Mutations in a minibinder against a MazG domain protein

The target was the MazG nucleotide pyrophosphohydrolase domain-containing protein from Caldanaerobius.

Target sequence: MIKEMEERIDRLLIDKGFKKEWDMIYTSLSRDWGEQFAMKVLKFYLMALITSEIGEYINAVKKGLGAQEEQEEWADIFIRLMNIPILDRFDAQKAVEGKMDKNEKRPYMYGTPQEGKR

Starting binder, 64 residues: SVPELVLKLIQVFAKMVNLIVSYAASDGDDDEEEDEEYEKLLKSLKEEARKVMKEIVKAAKKKK

The two are predicted to dock like this:
Amino acid sequence: MIKEMEERIDRLLIDKGFKKEWDMIYTSLSRDWGEQFAMKVLKFYLMALITSEIGEYINAVKKGLGAQEEQEEWADIFIRLMNIPILDRFDAQKAVEGKMDKNEKRPYMYGTPQEGKR
Amino acid sequence: SVPELVLKLIQVFAKMVNLIVSYAASDGDDDEEEDEEYEKLLKSLKEEARKVMKEIVKAAKKKK
């Protein structure tokens, strides 16, 4: 379940000191710049870190390291992505499920499906 | 200043994207030197982002 994985990742972030780092950044910026600005800066930082994980995945694919290594690098991307809902305190599983519900109801990119053909 | 440092953070992100795209587009099969240089540069940009965040904290803590 995404929720259980979110909790495991949250524990990891606490244990490794990442949340303490985020709190210091958030507190320091919030005083003079406001909470929304502080959160925005943190999100930019996390997006840079997520992008670095994507870069590692591309490296593994290009080097042809094999399925196991590629899957591990993909997992790193997923784990880093989960930092955002943890930082912003939203339920990642609920967000994904809600979006999937919408996607399953979409006819096609710009409108009504041609018919459902077959 | 804090705004200038936030721009620097965004610039690090932009450099990282450019590096990744250039590497992905490269036909560097069996080019260990290209792979190692890419790995080094990507790591360096990640560290730069972290350094910029530390500077942002310092700048935010400084009084007028």

All structures and binding outcomes below were computed, and none was measured.

Step 1. The binder mutations I10L+K64H outperformed the starting design in predicted binding and were carried forward. Leu10 lay against target Phe44, as Ile10 had, and neither lysine nor histidine at the binder's C terminus made a steady contact. The contacts did not explain the gain.

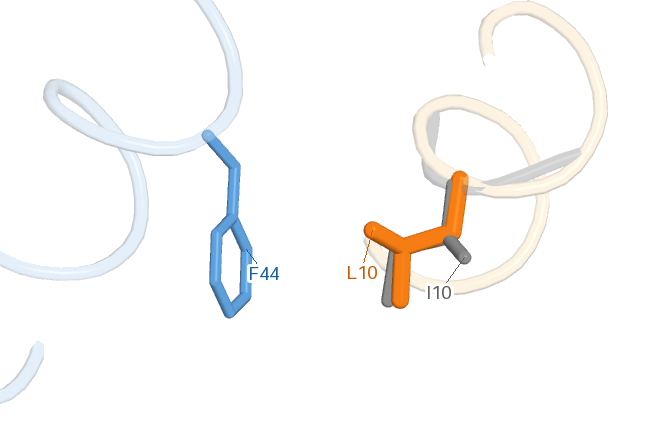
I10L beside target Phe44, with the old side chain in gray, the new one in orange and target residues in blue. Each close-up shows one of several predicted models, with close polar atoms joined by dashes; only those that persist from model to model count as bonds in the text.

Step 2. In this binder, V2H+Y23Q was predicted to reduce binding sharply. His2 retained valine's contacts with target Trp33 and Phe37. Gln23, on the first helix, kept the hydrogen bonds to target Asn59 and Lys62 but lost tyrosine's packing against both and against Ile58. Removing the ring was a plausible cause, although the mutations were not separated.

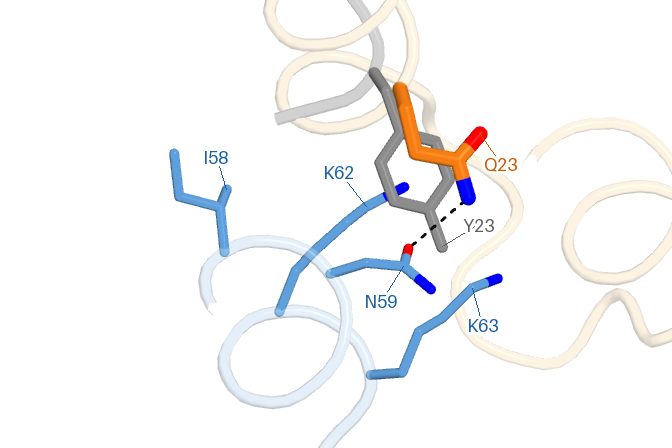
Y23Q with target Ile58, Asn59, Lys62 and Lys63.

Step 3. Introducing F13N gave no appreciable shift in predicted binding, and the parent was retained. Phe13, midway along the first helix, had rested on target Ala48 and Thr51. Asn13 still touched Ala48 and formed a hydrogen bond to Thr51, which may have offset the lost aromatic surface.

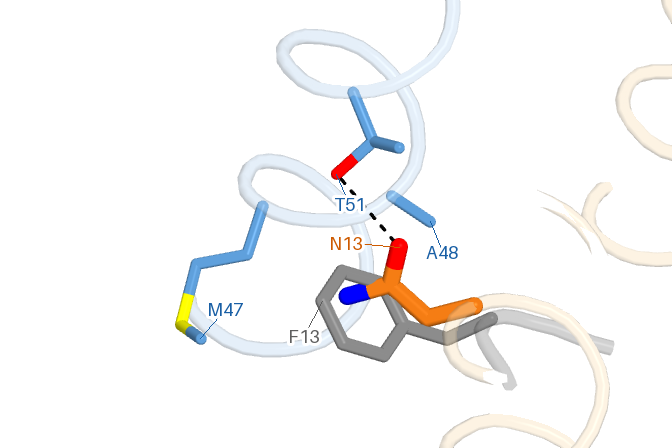
F13N with target Met47, Ala48 and Thr51.

Step 4. Y23W+A24V underperformed the parent by a wide margin in the predictions. Trp23 preserved both hydrogen bonds but no longer packed against target Ile58 or Asn59, while Val24 only grazed Ile58. Binder Ile20, Tyr38 and Glu39 also lost contacts, suggesting that the added bulk disturbed the fit of both helices.

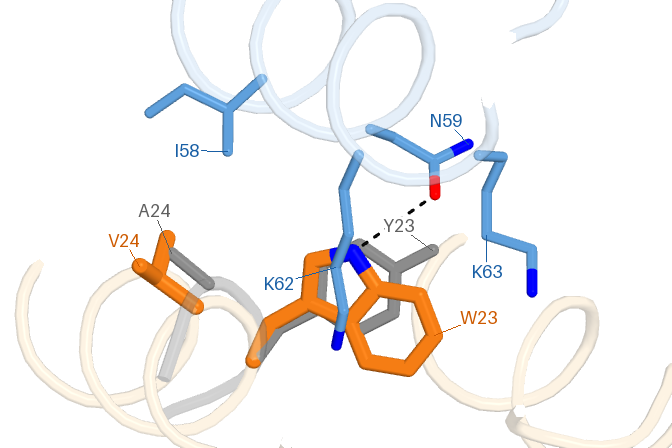
Y23W+A24V with target Ile58, Asn59, Lys62 and Lys63.

Step 5. A49V boosted predicted binding and became part of the parent. Ala49, on the second helix, had hardly reached target Tyr45, whereas Val49 packed against both Tyr45 and Ala48. The branched side chain probably filled a nonpolar gap, outweighing the loss of binder Leu9's contact with Tyr45.

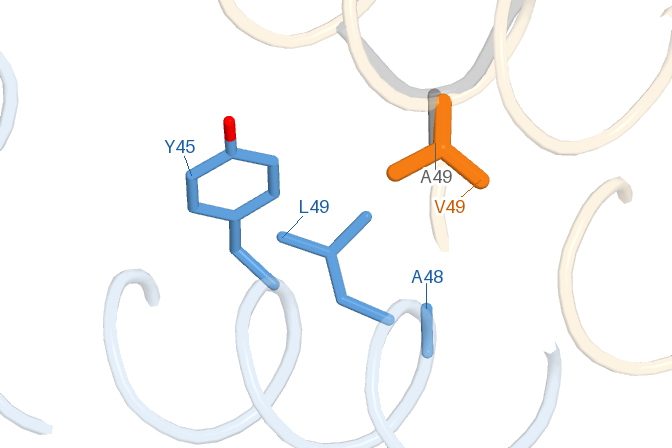
A49V with target Tyr45, Ala48 and Leu49.

Step 6. Introducing V2A+L9Y brought a large decline in predicted binding. Ala2 kept contact with target Trp33 but lost Phe37, and binder Pro3 left Trp33. Tyr9 extended leucine's contact with target Phe44 to Tyr45 and Ala48 and hydrogen-bonded to the Phe44 backbone. Weaker N-terminal packing or crowding by the tyrosine could have been responsible.

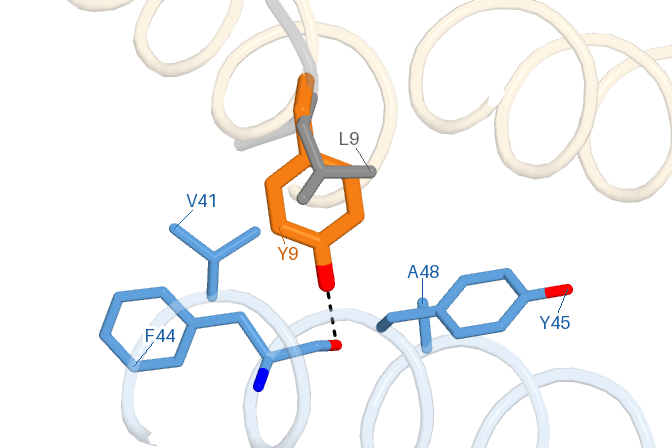
L9Y with target Val41, Phe44, Tyr45 and Ala48.

Step 7. M16Q+M53K ranked far below the parent in predicted binding. Gln16 exchanged methionine's contact with target Ser52 for a hydrogen bond to the Ala48 backbone. Met53 had lain among target Ile25, Val41 and Tyr45; Lys53 lost Val41 and formed a salt bridge with Glu21. The new polar bonds may not have repaid the cost of partly burying an amide and a charge.

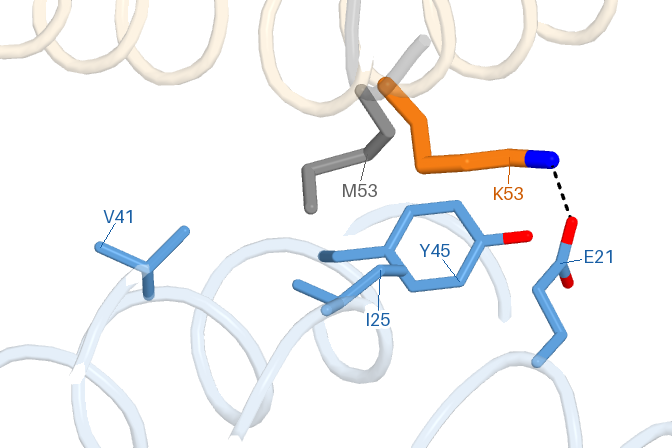
M53K with target Glu21, Ile25, Val41 and Tyr45.

Step 8. In this binder, Y38D+K46R greatly reduced predicted binding. Tyr38, on the second helix, had covered target Gly55 and Asn59 and hydrogen-bonded to the Gly55 backbone. Asp38 made no steady contact, and binder Tyr23 lost both hydrogen bonds. Arg46 gave up target Leu49 but gained a hydrogen bond to Ser52 and a salt bridge with Glu56. Tyrosine's removal seemed the likelier cause, since glycine leaves an open surface that a ring can cover.

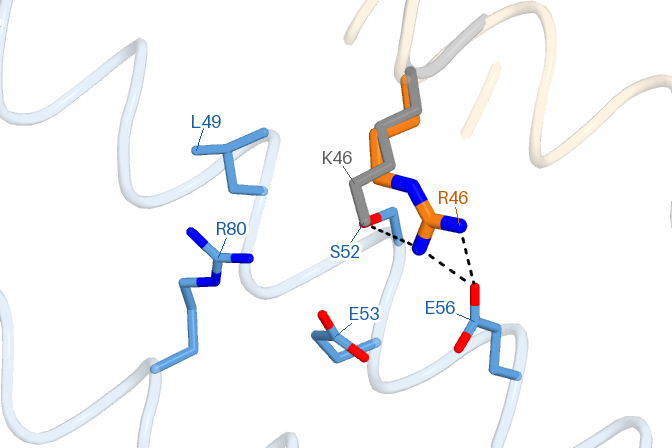
K46R with target Leu49, Ser52, Glu53, Glu56 and Arg80.

Step 9. Introducing E39M left predicted binding about the same, and it was not kept. Met39 still touched target Asn59 but lacked glutamate's hydrogen bond to it and the salt bridge with target Lys63. These polar interactions apparently contributed little on balance.

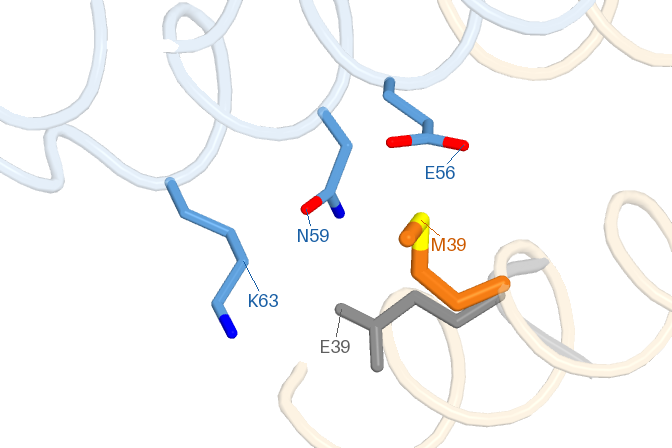
E39M with target Glu56, Asn59 and Lys63.

Step 10. E39K roughly matched the parent in predicted binding and was also set aside. Lys39 retained packing against target Asn59 while replacing the salt bridge with a like charge near target Lys63. Tolerance of this reversal suggested a site where water screened the charges.

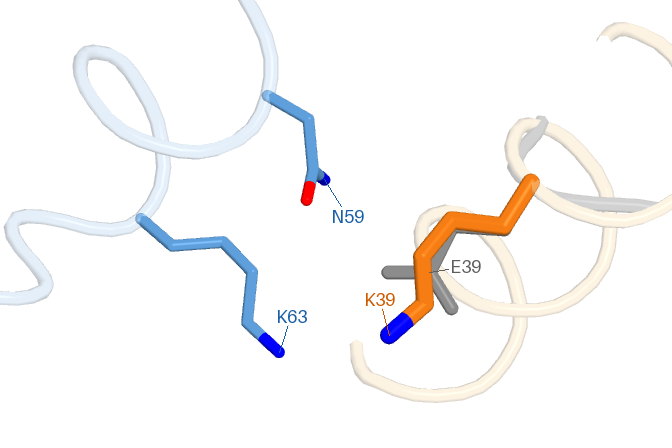
E39K with target Asn59 and Lys63.

Step 11. Y23E+L42Q was predicted to reduce binding severely. Glu23 gained a salt bridge with target Lys62 but lost Ile58 and Asn59. Leu42 had packed against target Gly55 and Glu56, which Gln42 only brushed, and binder Tyr38 came away from Gly55. The ion pair seemed a poor substitute for the packing lost across this patch.

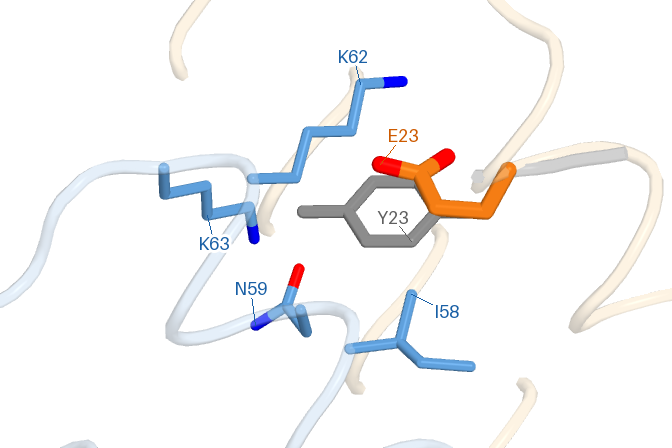
Y23E with target Ile58, Asn59, Lys62 and Lys63.

Step 12. Introducing D35Q produced no clear shift in predicted binding, so the parent stood. Gln35, early in the second helix, touched target Lys63 as aspartate had, suggesting that a negative charge was unnecessary there.

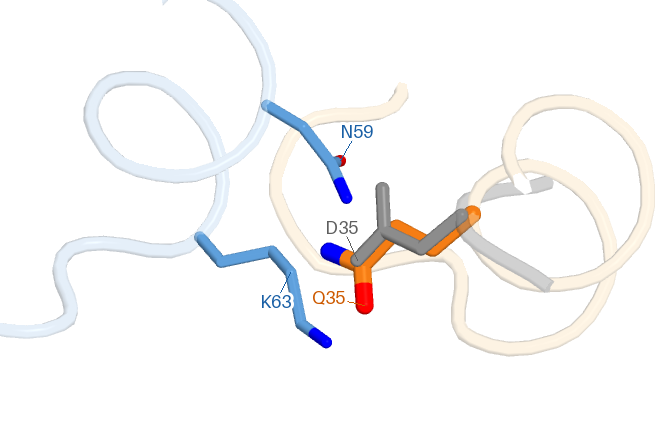
D35Q with target Asn59 and Lys63.

Step 13. Y38H+L42K fell well short of the parent in the predictions, a large loss. His38 kept none of tyrosine's contacts with target Gly55 and Asn59, and Lys42 traded leucine's packing for a salt bridge with target Glu56. Both mutations uncovered Gly55, which probably mattered more than the added charge pair.

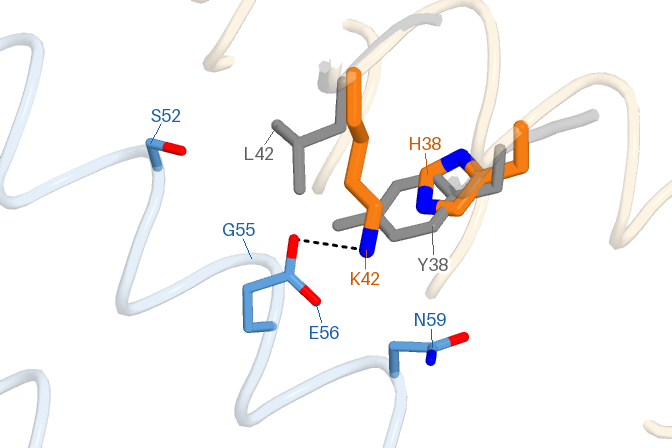
Y38H+L42K with target Ser52, Gly55, Glu56 and Asn59.

Step 14. In this binder, L42A reduced predicted binding. Alanine made no steady contact where leucine had met target Gly55 and Glu56, and binder Met53 lost target Val41. This single mutation supported a role for leucine's nonpolar bulk. The decline was smaller than in steps 11 and 13, where a tyrosine had also been replaced.

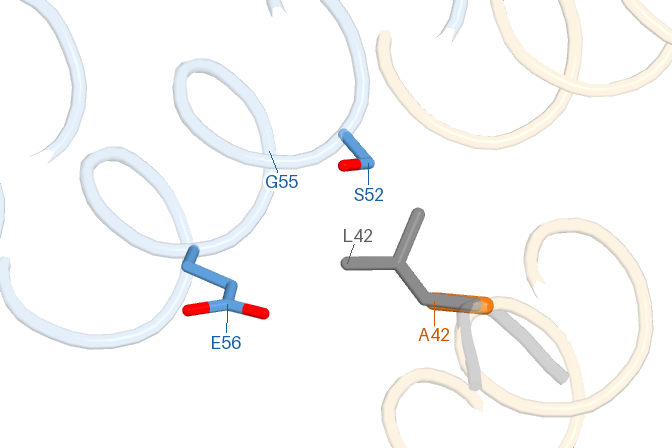
L42A with target Ser52, Gly55 and Glu56.

Step 15. Introducing L9N+E34Q made little difference to predicted binding, and neither was retained. Asn9 lost leucine's contact with target Phe44, while Gln34, like glutamate, only skimmed target Lys62. The Leu9 contact therefore appeared dispensable in this setting.

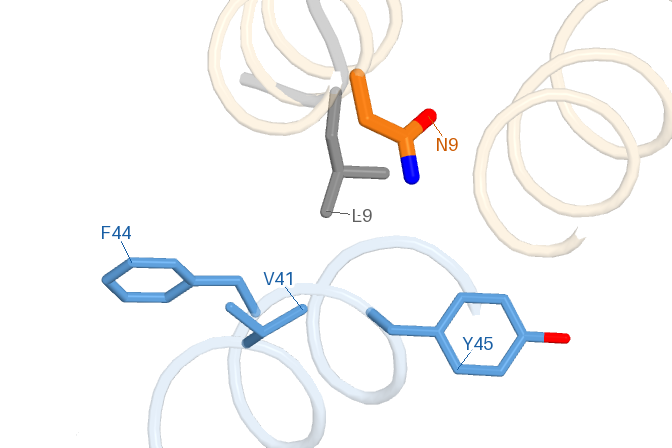
L9N with target Val41, Phe44 and Tyr45.

Step 16. L9K heavily underperformed the parent in predicted binding. Lys9 gave up packing against target Phe44 and hydrogen-bonded to the backbone of target Val41. Because asparagine had lost the same packing without evident harm, the likelier problem was a long, charged side chain in largely nonpolar surroundings.

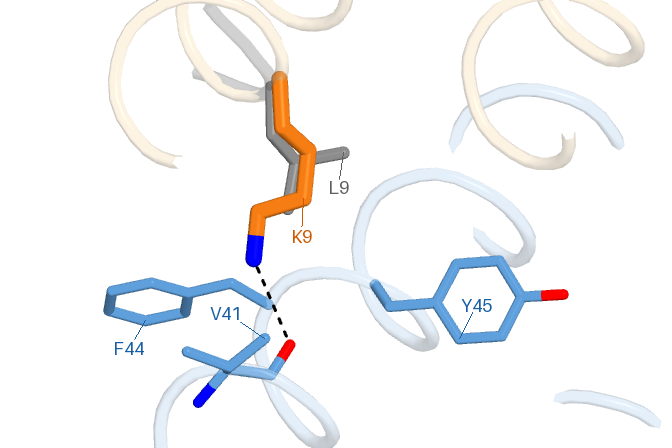
L9K with target Val41, Phe44 and Tyr45.

Step 17. L10N+F13N boosted predicted binding and was carried forward. Asn10 stayed against target Phe44, and Asn13 again touched Ala48 and hydrogen-bonded to Thr51. Binder Leu9 regained target Tyr45, and binder Ile20 reached target Ile58, so the first helix may have settled more closely. F13N alone had been neutral in an earlier parent, but L10N was never tested alone, leaving the source of the gain uncertain.

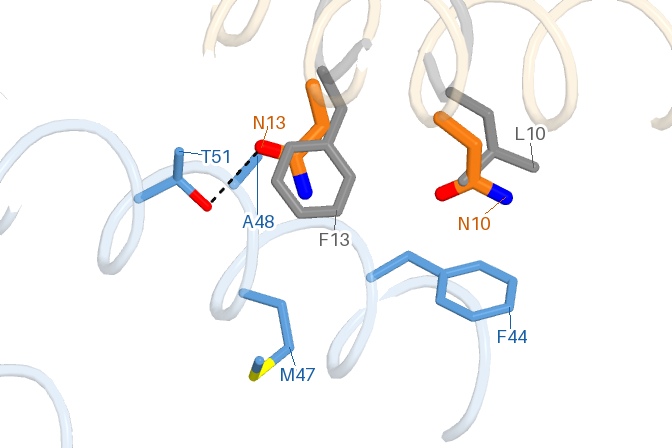
L10N+F13N with target Phe44, Met47, Ala48 and Thr51.

Step 18. Introducing D30S+K61E gave essentially no shift in predicted binding, and the parent was kept. Ser30, in the binder's loop, touched target Lys62 where aspartate had made no steady contact. Glu61 replaced lysine's packing against target Ser28 with a hydrogen bond. Binder Leu9 and Val57 lost target Tyr45 and Met24, respectively, perhaps cancelling any benefit.

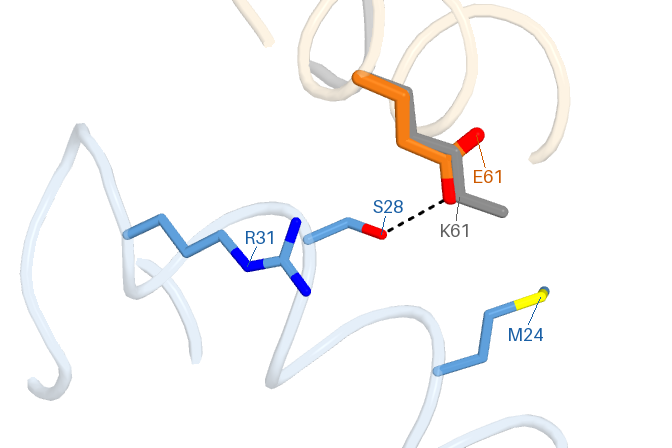
K61E with target Met24, Ser28 and Arg31.

The best design came from step 17 and differed from the start by I10N+F13N+A49V+K64H. Its predicted binding was far better, and its interface was modelled with confidence. Binder His64 now touched target Arg31 and hydrogen-bonded to target Asp32.

Final binder: SVPELVLKLNQVNAKMVNLIVSYAASDGDDDEEEDEEYEKLLKSLKEEVRKVMKEIVKAAKKKH

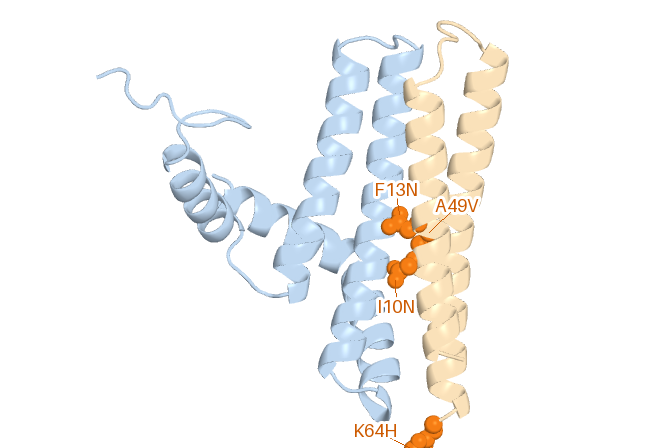
The final complex, with the target in pale blue, the binder in pale orange and side chains that differ from the start as orange spheres.

Overall, the predictions favored close packing along the target's helices. Binder Tyr23, Tyr38 and Leu42 covered the target patch from Gly55 to Lys62, with the tyrosines adding hydrogen bonds. Binder Val49 and Met53 met the nonpolar surface around target Tyr45, Val2 lay on target Trp33 and Phe37, and Met16 on target Thr51 and Ser52. The evidence was most direct for Leu42 and Val49, since the other residues were changed only in pairs.

Small, neutral amides were favored together at binder positions 10 and 13, facing target Phe44 and Thr51. Position 9 accepted leucine or asparagine, while 30, 34, 35, 39 and 61 tolerated the changes tried. The predictions argued against lysine at position 9, against shrinking Leu42 or replacing either tyrosine, and against trading nonpolar packing for salt bridges.